Mutating a minibinder against RNA polymerase subunit sigma-24

The target was RNA polymerase subunit sigma-24 from Fluviicola, possibly a single domain of it: MELELIKQCLKEDRRAQETFYKICYARFIGTASRYASSKEQAVFFFNLGFVKLLLNLNQFNTENPFDYWAKRVLINTILNELKKEKREQEKVLITDDWNSISVNYNDTEYEEELKAKMELIKEKVQFLPPMTKNVFNLYAIDGYKHHEIASMLDINENTSMWHYSDAKKKIRKLLELN

The starting binder was a 70-residue miniprotein: SKLPEKVLEKMVEKARKKLKPGEKPEELVERVKEALRKAKSIYEIIKIVSPLAAEAPDEAKEFMIYVMLQ

Co-folded model of the target and the binder:
């Protein structure tokens, strides 16, 4: 993310904010989709996260990678929304069509094979229990440590480690089709 | 203003799957407009628009940019 674009967004330049939205959507909609149970929920999560990005953009430390800071803002927003939805007890599981928001950055055959394998993993992750799914996404994909996950999900560190181990076992079985 | 309304109408046109049984597109537009008038926060606006955004992503991006830049 260019620092000049960030500076212009901080000055509330409308064209800069539009460009910023489009770039963030392309970069982070895939992250939002991993926590969502539907295409609609993924877009909702992204839009909530984007508002938080704009509101907190003045707190971004330019010495740090923007994408890592922005992903942390987005994921925190998503997890808070998931907690709210659980309390409201809307539909427990909707996995009809969660798949199709992907961002293709790669043209090589190797990268296409890796991407295909990642899509298969994403499919199997959707069948995990919600806590196990969230721990897998946070640890294996988004790079959080177990003590961070414990704080974010209001569980203890050993429970986070157990969920990750359980997720690996379940995904491995589903991929190998024993 | 005129631009948000035209964008909203285009979103609804593409989001026919969100019509209730027997509902016409113009009735969905009015239902969404009424919900937006009652919305008291950006969170509520995002909640109203995001289901339409799944079916009309380009129009939803334009609408969300307008809402966020008020």
């Amino acid at each position: 993310m260019e620092l000049e674009l960030i500076k212009q967004c901080l000055k509330e330049d409308r064209r800069a904010q539009e460009t910023f939205y489009k770039i963030c959507y392309a970069r982070f909609i895939g992250t939002a989709s991993r926590y969502a149970s539907s295409k609609e929920q993924a877009v909702f999560f992204f839009n909530l996260g984007f508002v938080k990005l704009l509101l907190n953009l003045n707190q971004f430390n330019t010495e740090n990678p923007f994408d890592y800071w922005a992903k942390r803002v987005l994921i925190n927003t998503i997890l808070n929304e998931l907690k709210k939805e659980k309390r409201e007890q809307e539909k427990v599981l909707i996995t009809d069509d969660w798949n199709s928001i992907s961002v293709n950055y790669n043209d090589t055959e190797y990268e296409e094979e890796l991407k295909a394998k990642m899509e298969l993993i994403k499919e199997k992750v959707q069948f995990l229990p919600p806590m196990t799914k969230n721990v897998f996404n946070l640890y294996a994909i988004d790079g959080y440590k177990h003590h961070e996950i414990a704080s974010m999900l209001d569980i203890n560190e050993n429970t986070s480690m157990w969920h990750y181990s359980d997720a690996k076992k379940k995904i491995r079985k589903l991929l190998e089709l024993n | 203003s005129k631009l948000p309304e035209k964008v909203l109408e285009k979103m609804v046109e593409k989001a026919r799957k969100k019509l209730k049984p027997g509902e016409k597109p113009e009735e969905l537009v009015e239902r969404v407009k009424e919900a937006l008038r009652k919305a008291k926060s950006i969170y509520e606006i995002i909640k109203i628009v995001s289901p339409l955004a799944a079916e009309a992503p380009d129009e939803a991006k334009e609408f969300m940019i307008y809402v966020m830049l008020q």

The site was mostly helical. Binder helix 3 lay against target F44, N47, L48 and V51, with charged K39, E40 and E81 at the margins. Helix 4 reached target Y21, F50 and a polar stretch of R14, Q17 and E18. All structures and binding outcomes here were computed, not measured. Every mutation was made in the binder, starting from the best design so far, called the parent.

1. The first design was Y43L+P51D+K61H. Y43 had touched target F44 and L48 and hydrogen-bonded to E81, P51 had grazed target E40, and K61 had rested on target Y21 and Y25. Predicted binding went down, and the parent stayed. No reliable pose emerged, so the loss could not be assigned to any one mutation.

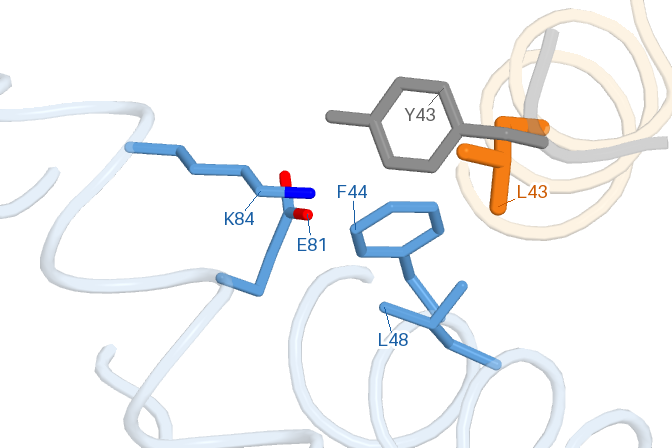
Y43L is shown by target F44, L48, E81 and K84, with the old side chain gray, the new one orange and target residues blue. Each close-up shows one of several predicted models, with close polar atoms joined by dashes; a bond that most other predictions lack is treated as absent in the text.

2. K47H+K61L+M64I changed the residues lying against target F44 (K47), Y21 and Y25 (K61), and Y21 and N47 (M64). After these mutations, the binder was expected to bind more loosely, and they were dropped. Its placement was too uncertain to explain why.

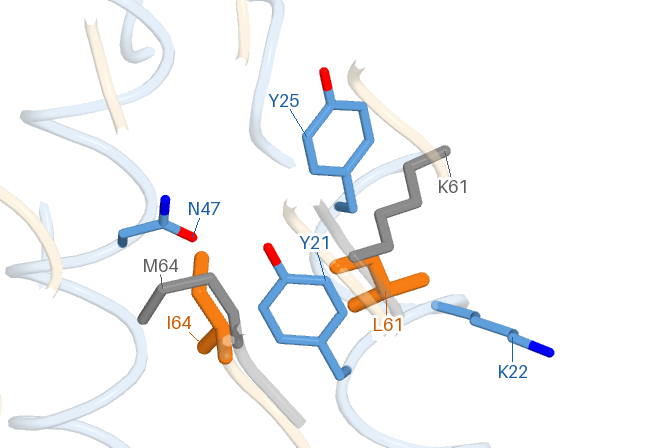
K61L and M64I are overlaid on the parent's pose near target Y21, K22, Y25 and N47.

3. In P51V+M64W+L69R, the proline had skimmed target E40, the methionine had met Y21 and N47, and the leucine had leaned on R14 and Q17. This variant's modelled binding was weaker than the parent's, and it was set aside. With no dependable pose, the cause remained open.

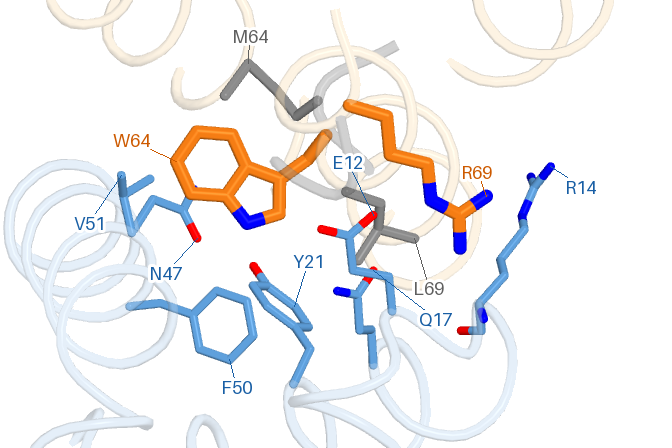
M64W and L69R appear with target R14, Q17, Y21, N47 and their neighbors.

4. Next came K61M+Y66S+M68R. K61 had touched target Y21 and Y25, Y66 had no lasting contact, and M68 had sat against target Y21, F50 and V51. The combination seemed to help predicted binding greatly and became the parent. M61 lay along target E18, Y21 and K22, S66 hydrogen-bonded to target R14, and R68 formed a salt bridge with target E12 while touching V51, L54 and L55. Arginine can offer both a greasy stem and a charged tip, which may have suited this mixed surface, but no mutation was tested alone.

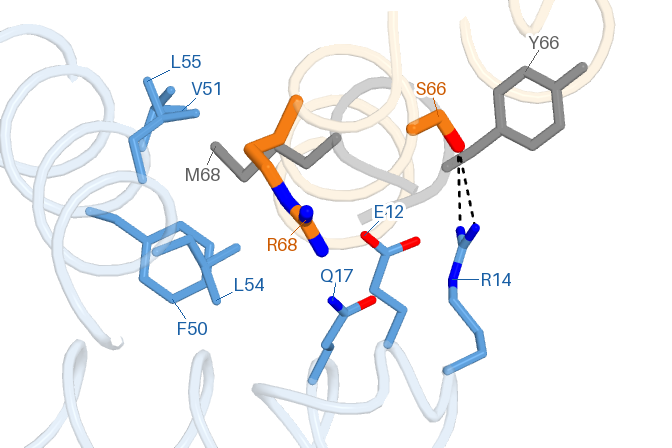
M68R and Y66S are shown among target E12, R14, Q17, F50, V51, L54 and L55.

5. K47V shortened a helix 3 lysine that rested on target F44. The computed change in binding was a decrease, so the lysine stayed. Valine still reached F44, but binder I46 lost touch with target N47. A short, branched side chain may have covered the ring less well or disturbed the helix.

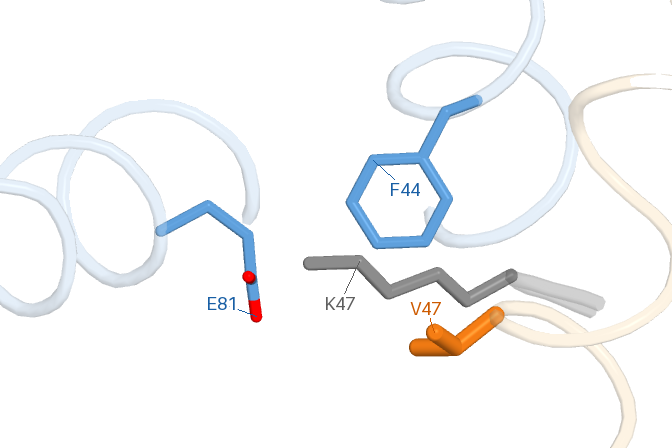
K47V is shown beside target F44 and E81.

6. E62F+M64A+R68F replaced E62, which brushed target R14; M64, which contacted Y21, N47 and V51; and R68, which paired with E12 and touched V51, L54 and L55. Compared with the parent, it gave much looser predicted binding and was discarded. No trustworthy pose was found. Removing both the methionine's bulk and the arginine's charge plausibly contributed.

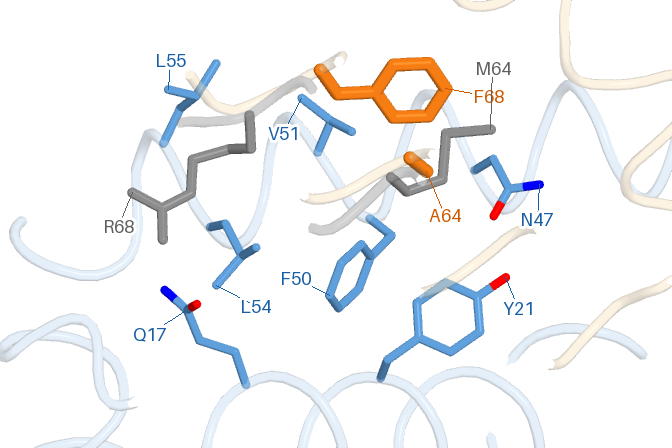
R68F and M64A are overlaid on the parent's pose near target Y21, N47, V51, L54 and L55.

7. I46L altered a residue nestled among target F44, N47, L48 and V51. Predicted binding moved downward, and isoleucine was retained. Leucine kept the first three contacts but missed V51. Binder I42 picked up that valine, while R68 lost target L55. Since the two side chains are equal in size, shape probably mattered here.

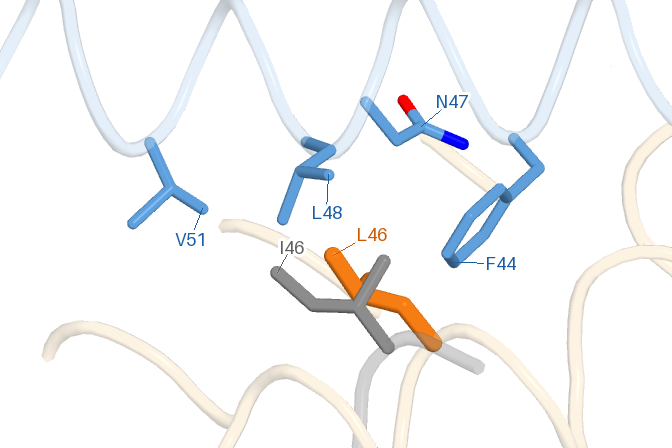
I46L is shown against target F44, N47, L48 and V51.

8. M64I, now on its own, replaced the methionine touching target Y21, N47 and V51. After this mutation, the binder was predicted to bind tighter, and it became the parent. I64 touched only N47. Binder I42 gained target V51, but I65 lost target F50, and R68 lost both its E12 salt bridge and L54. These contacts did not explain the gain. Design 2 had also contained M64I, showing how a group's result can mislead about one member.

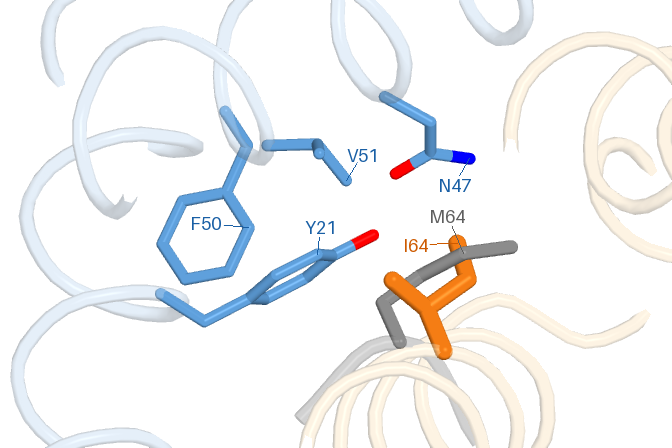
M64I is shown with target Y21, N47, F50 and V51.

9. I64R put a long, charged side chain where isoleucine met target N47. Its modelled binding was far weaker than the parent's, so I64 stayed. The binder had no convincing pose. A charge may have been hard to accommodate near target Y21 and V51.

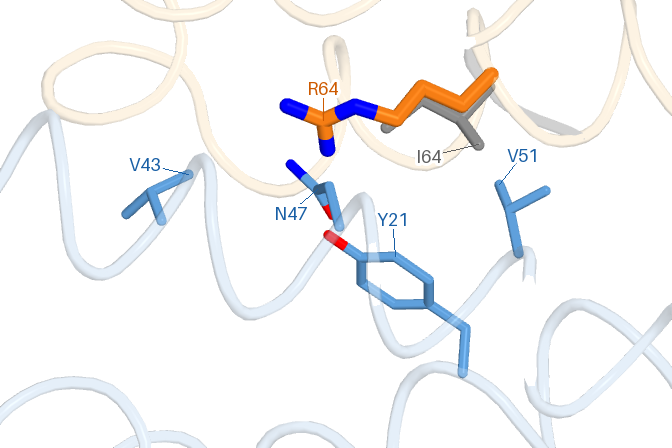
I64R is overlaid on the parent's pose near target Y21, V43, N47 and V51.

10. A53E changed a helix 3 alanine that lightly touched target V43 and N47. It appeared to hurt predicted binding badly and was dropped. The complex could not be placed with confidence. The alanine probably occupied a tight spot with little room for a larger, charged group.

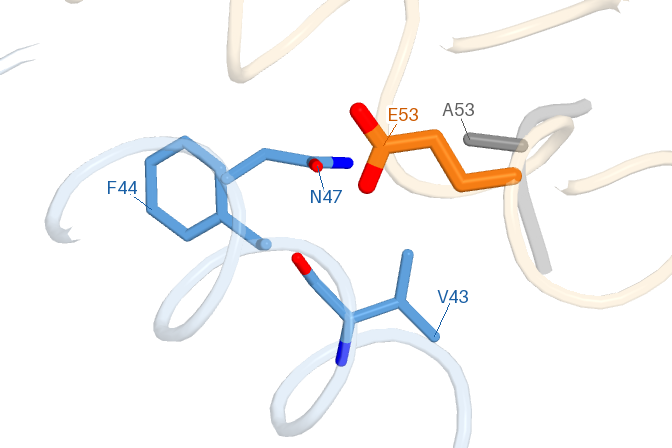
A53E is overlaid on the parent's pose near target V43, F44 and N47.

11. Y43R replaced the tyrosine that touched target F44, L48, E81 and K84 and hydrogen-bonded to E81. The computed change in binding was an increase, and R43 was carried forward. Arginine preserved the contacts with F44 and L48 and formed a salt bridge with E81. That pairing likely outweighed the like charge of nearby target K84.

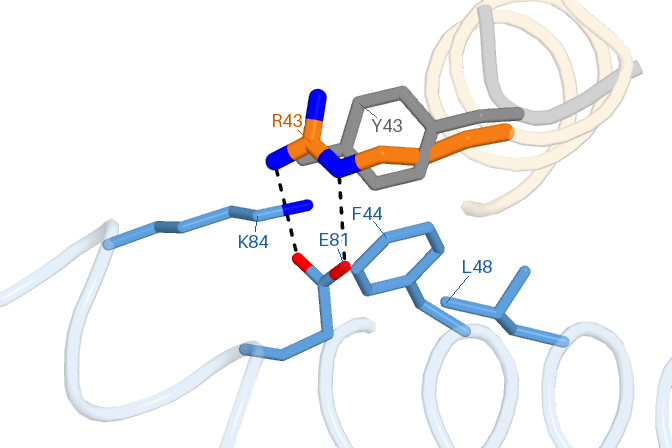
Y43R is shown with target F44, L48, E81 and K84.

12. A60W enlarged a helix 4 alanine that only grazed target Y21. Relative to the parent, it produced much looser predicted binding and was not kept. Tryptophan reached target Y21 and N47, but helix 3 suffered: R43 lost target F44, P51 lost E40, and A54 lost its backbone hydrogen bond to K39. The ring may have wedged the surfaces apart.

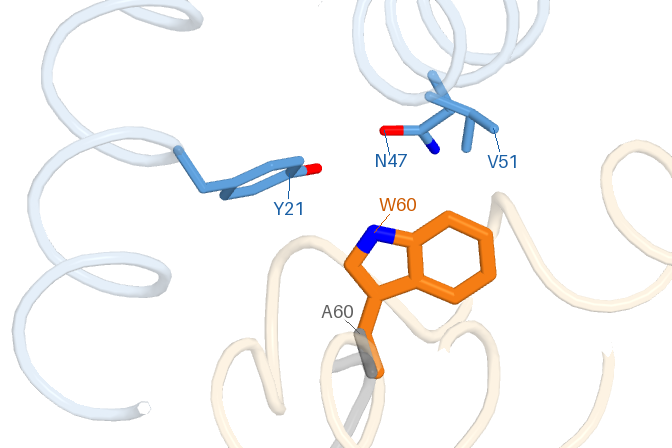
A60W is shown by target Y21, N47 and V51, with the parent overlaid on the new pose.

13. I42L changed a residue resting on target V51. Predicted binding showed no clear shift, and the parent remained. Leucine made the same contact, suggesting that this position was less particular about shape than position 46.

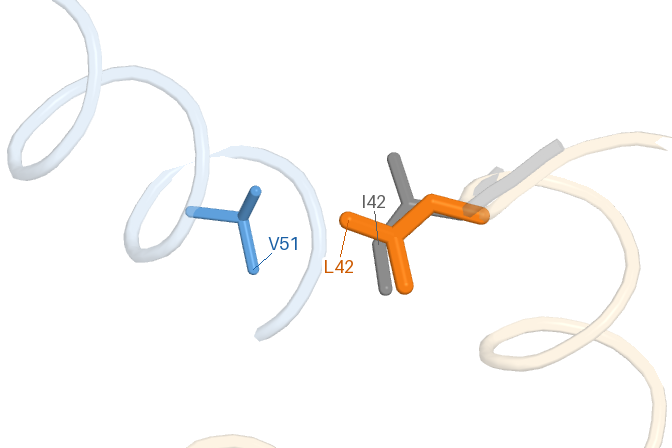
I42L is shown next to target V51.

14. In E55D+I65V+R68Y, E55 had skimmed target K39, and I65 had covered target R14, Q17 and E18. R68 by then hydrogen-bonded to target Q17 and touched L54. After these mutations, the binder was expected to bind far more loosely, and none was kept. D55 and Y68 made no stable contact, V65 missed R14, and binder P51 and A54 lost their E40 contact and K39 hydrogen bond, respectively. Reduced reach and the missing arginine could both have contributed.

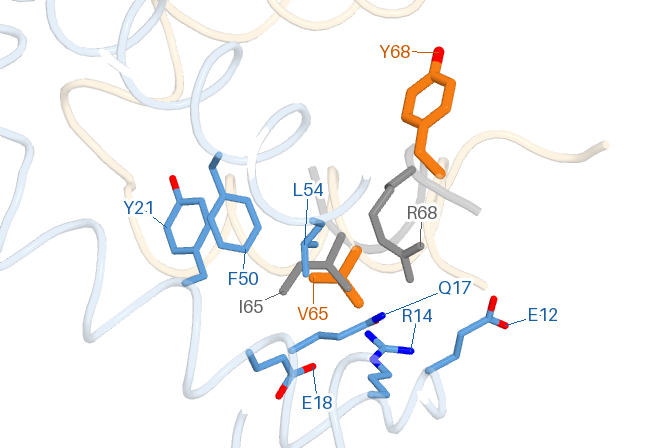
I65V and R68Y appear with target R14, Q17, E18, L54 and surrounding residues.

15. R16P changed a binder loop residue with no persistent target contact. Its modelled binding was on par with the parent's, and it was not adopted. Proline also stayed clear of the target, which probably explained the indifference.

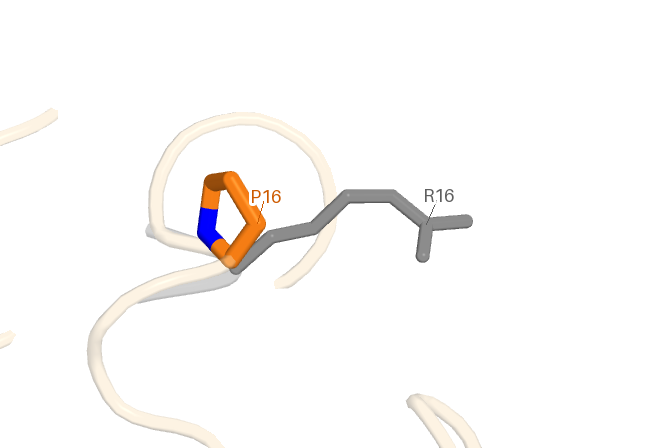
R16P is shown with the parent overlaid on the new pose and no target residue close enough to draw.

16. A60L placed leucine where alanine just met target Y21. It seemed to hurt predicted binding severely, so alanine stayed. No credible pose resulted. Together with A60W, this suggested that the position had no space for bulk, whether aromatic or aliphatic.

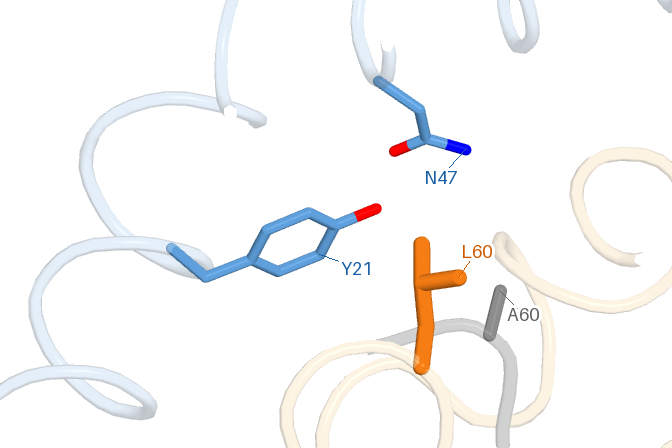
A60L is shown near target Y21 and N47.

The best overall was design 11, carrying Y43R+K61M+M64I+Y66S+M68R. It had a confidently modelled interface and far better predicted binding than the start: SKLPEKVLEKMVEKARKKLKPGEKPEELVERVKEALRKAKSIREIIKIVSPLAAEAPDEAMEFIISVRLQ

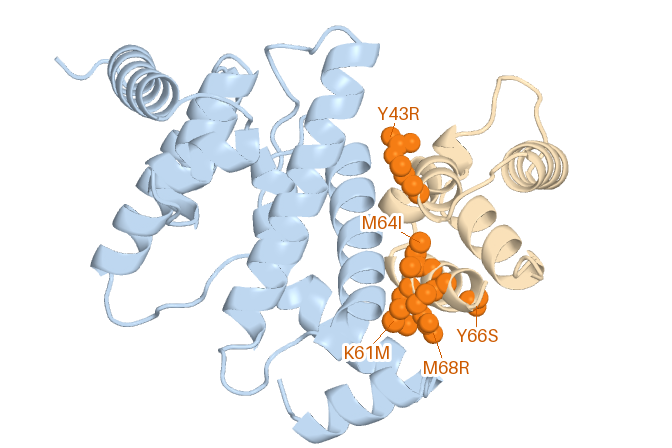
The final complex is shown with the target pale blue, the binder pale orange and the side chains changed from the start as orange spheres.

Against this target, the predictions favored a helix 3 that covered the hydrophobic patch of F44, L48 and V51. That meant isoleucine or leucine at binder position 42, isoleucine at 46, lysine rather than valine at 47, and arginine at 43 to pair with target E81. Binder S50 added to the cover of target F44, while P51 and A54 held the edge at target E40 and K39.

On helix 4, they favored isoleucine at 64 against target N47, with M61 spanning target E18, Y21 and K22 and I65 over R14, Q17 and E18. The polar rim was met by S66 and the E62 backbone, both hydrogen-bonding to target R14, and by R68 at target Q17 and L54. The support for M61, S66 and R68 applied only to the three together.

The predictions argued against bulk at binder position 60, glutamate at 53 and arginine at 64. Both designs with an aromatic residue at 68 also fared much worse, though each carried other mutations. Alanines 53 and 60 hardly touched the target, yet the models favored leaving them small.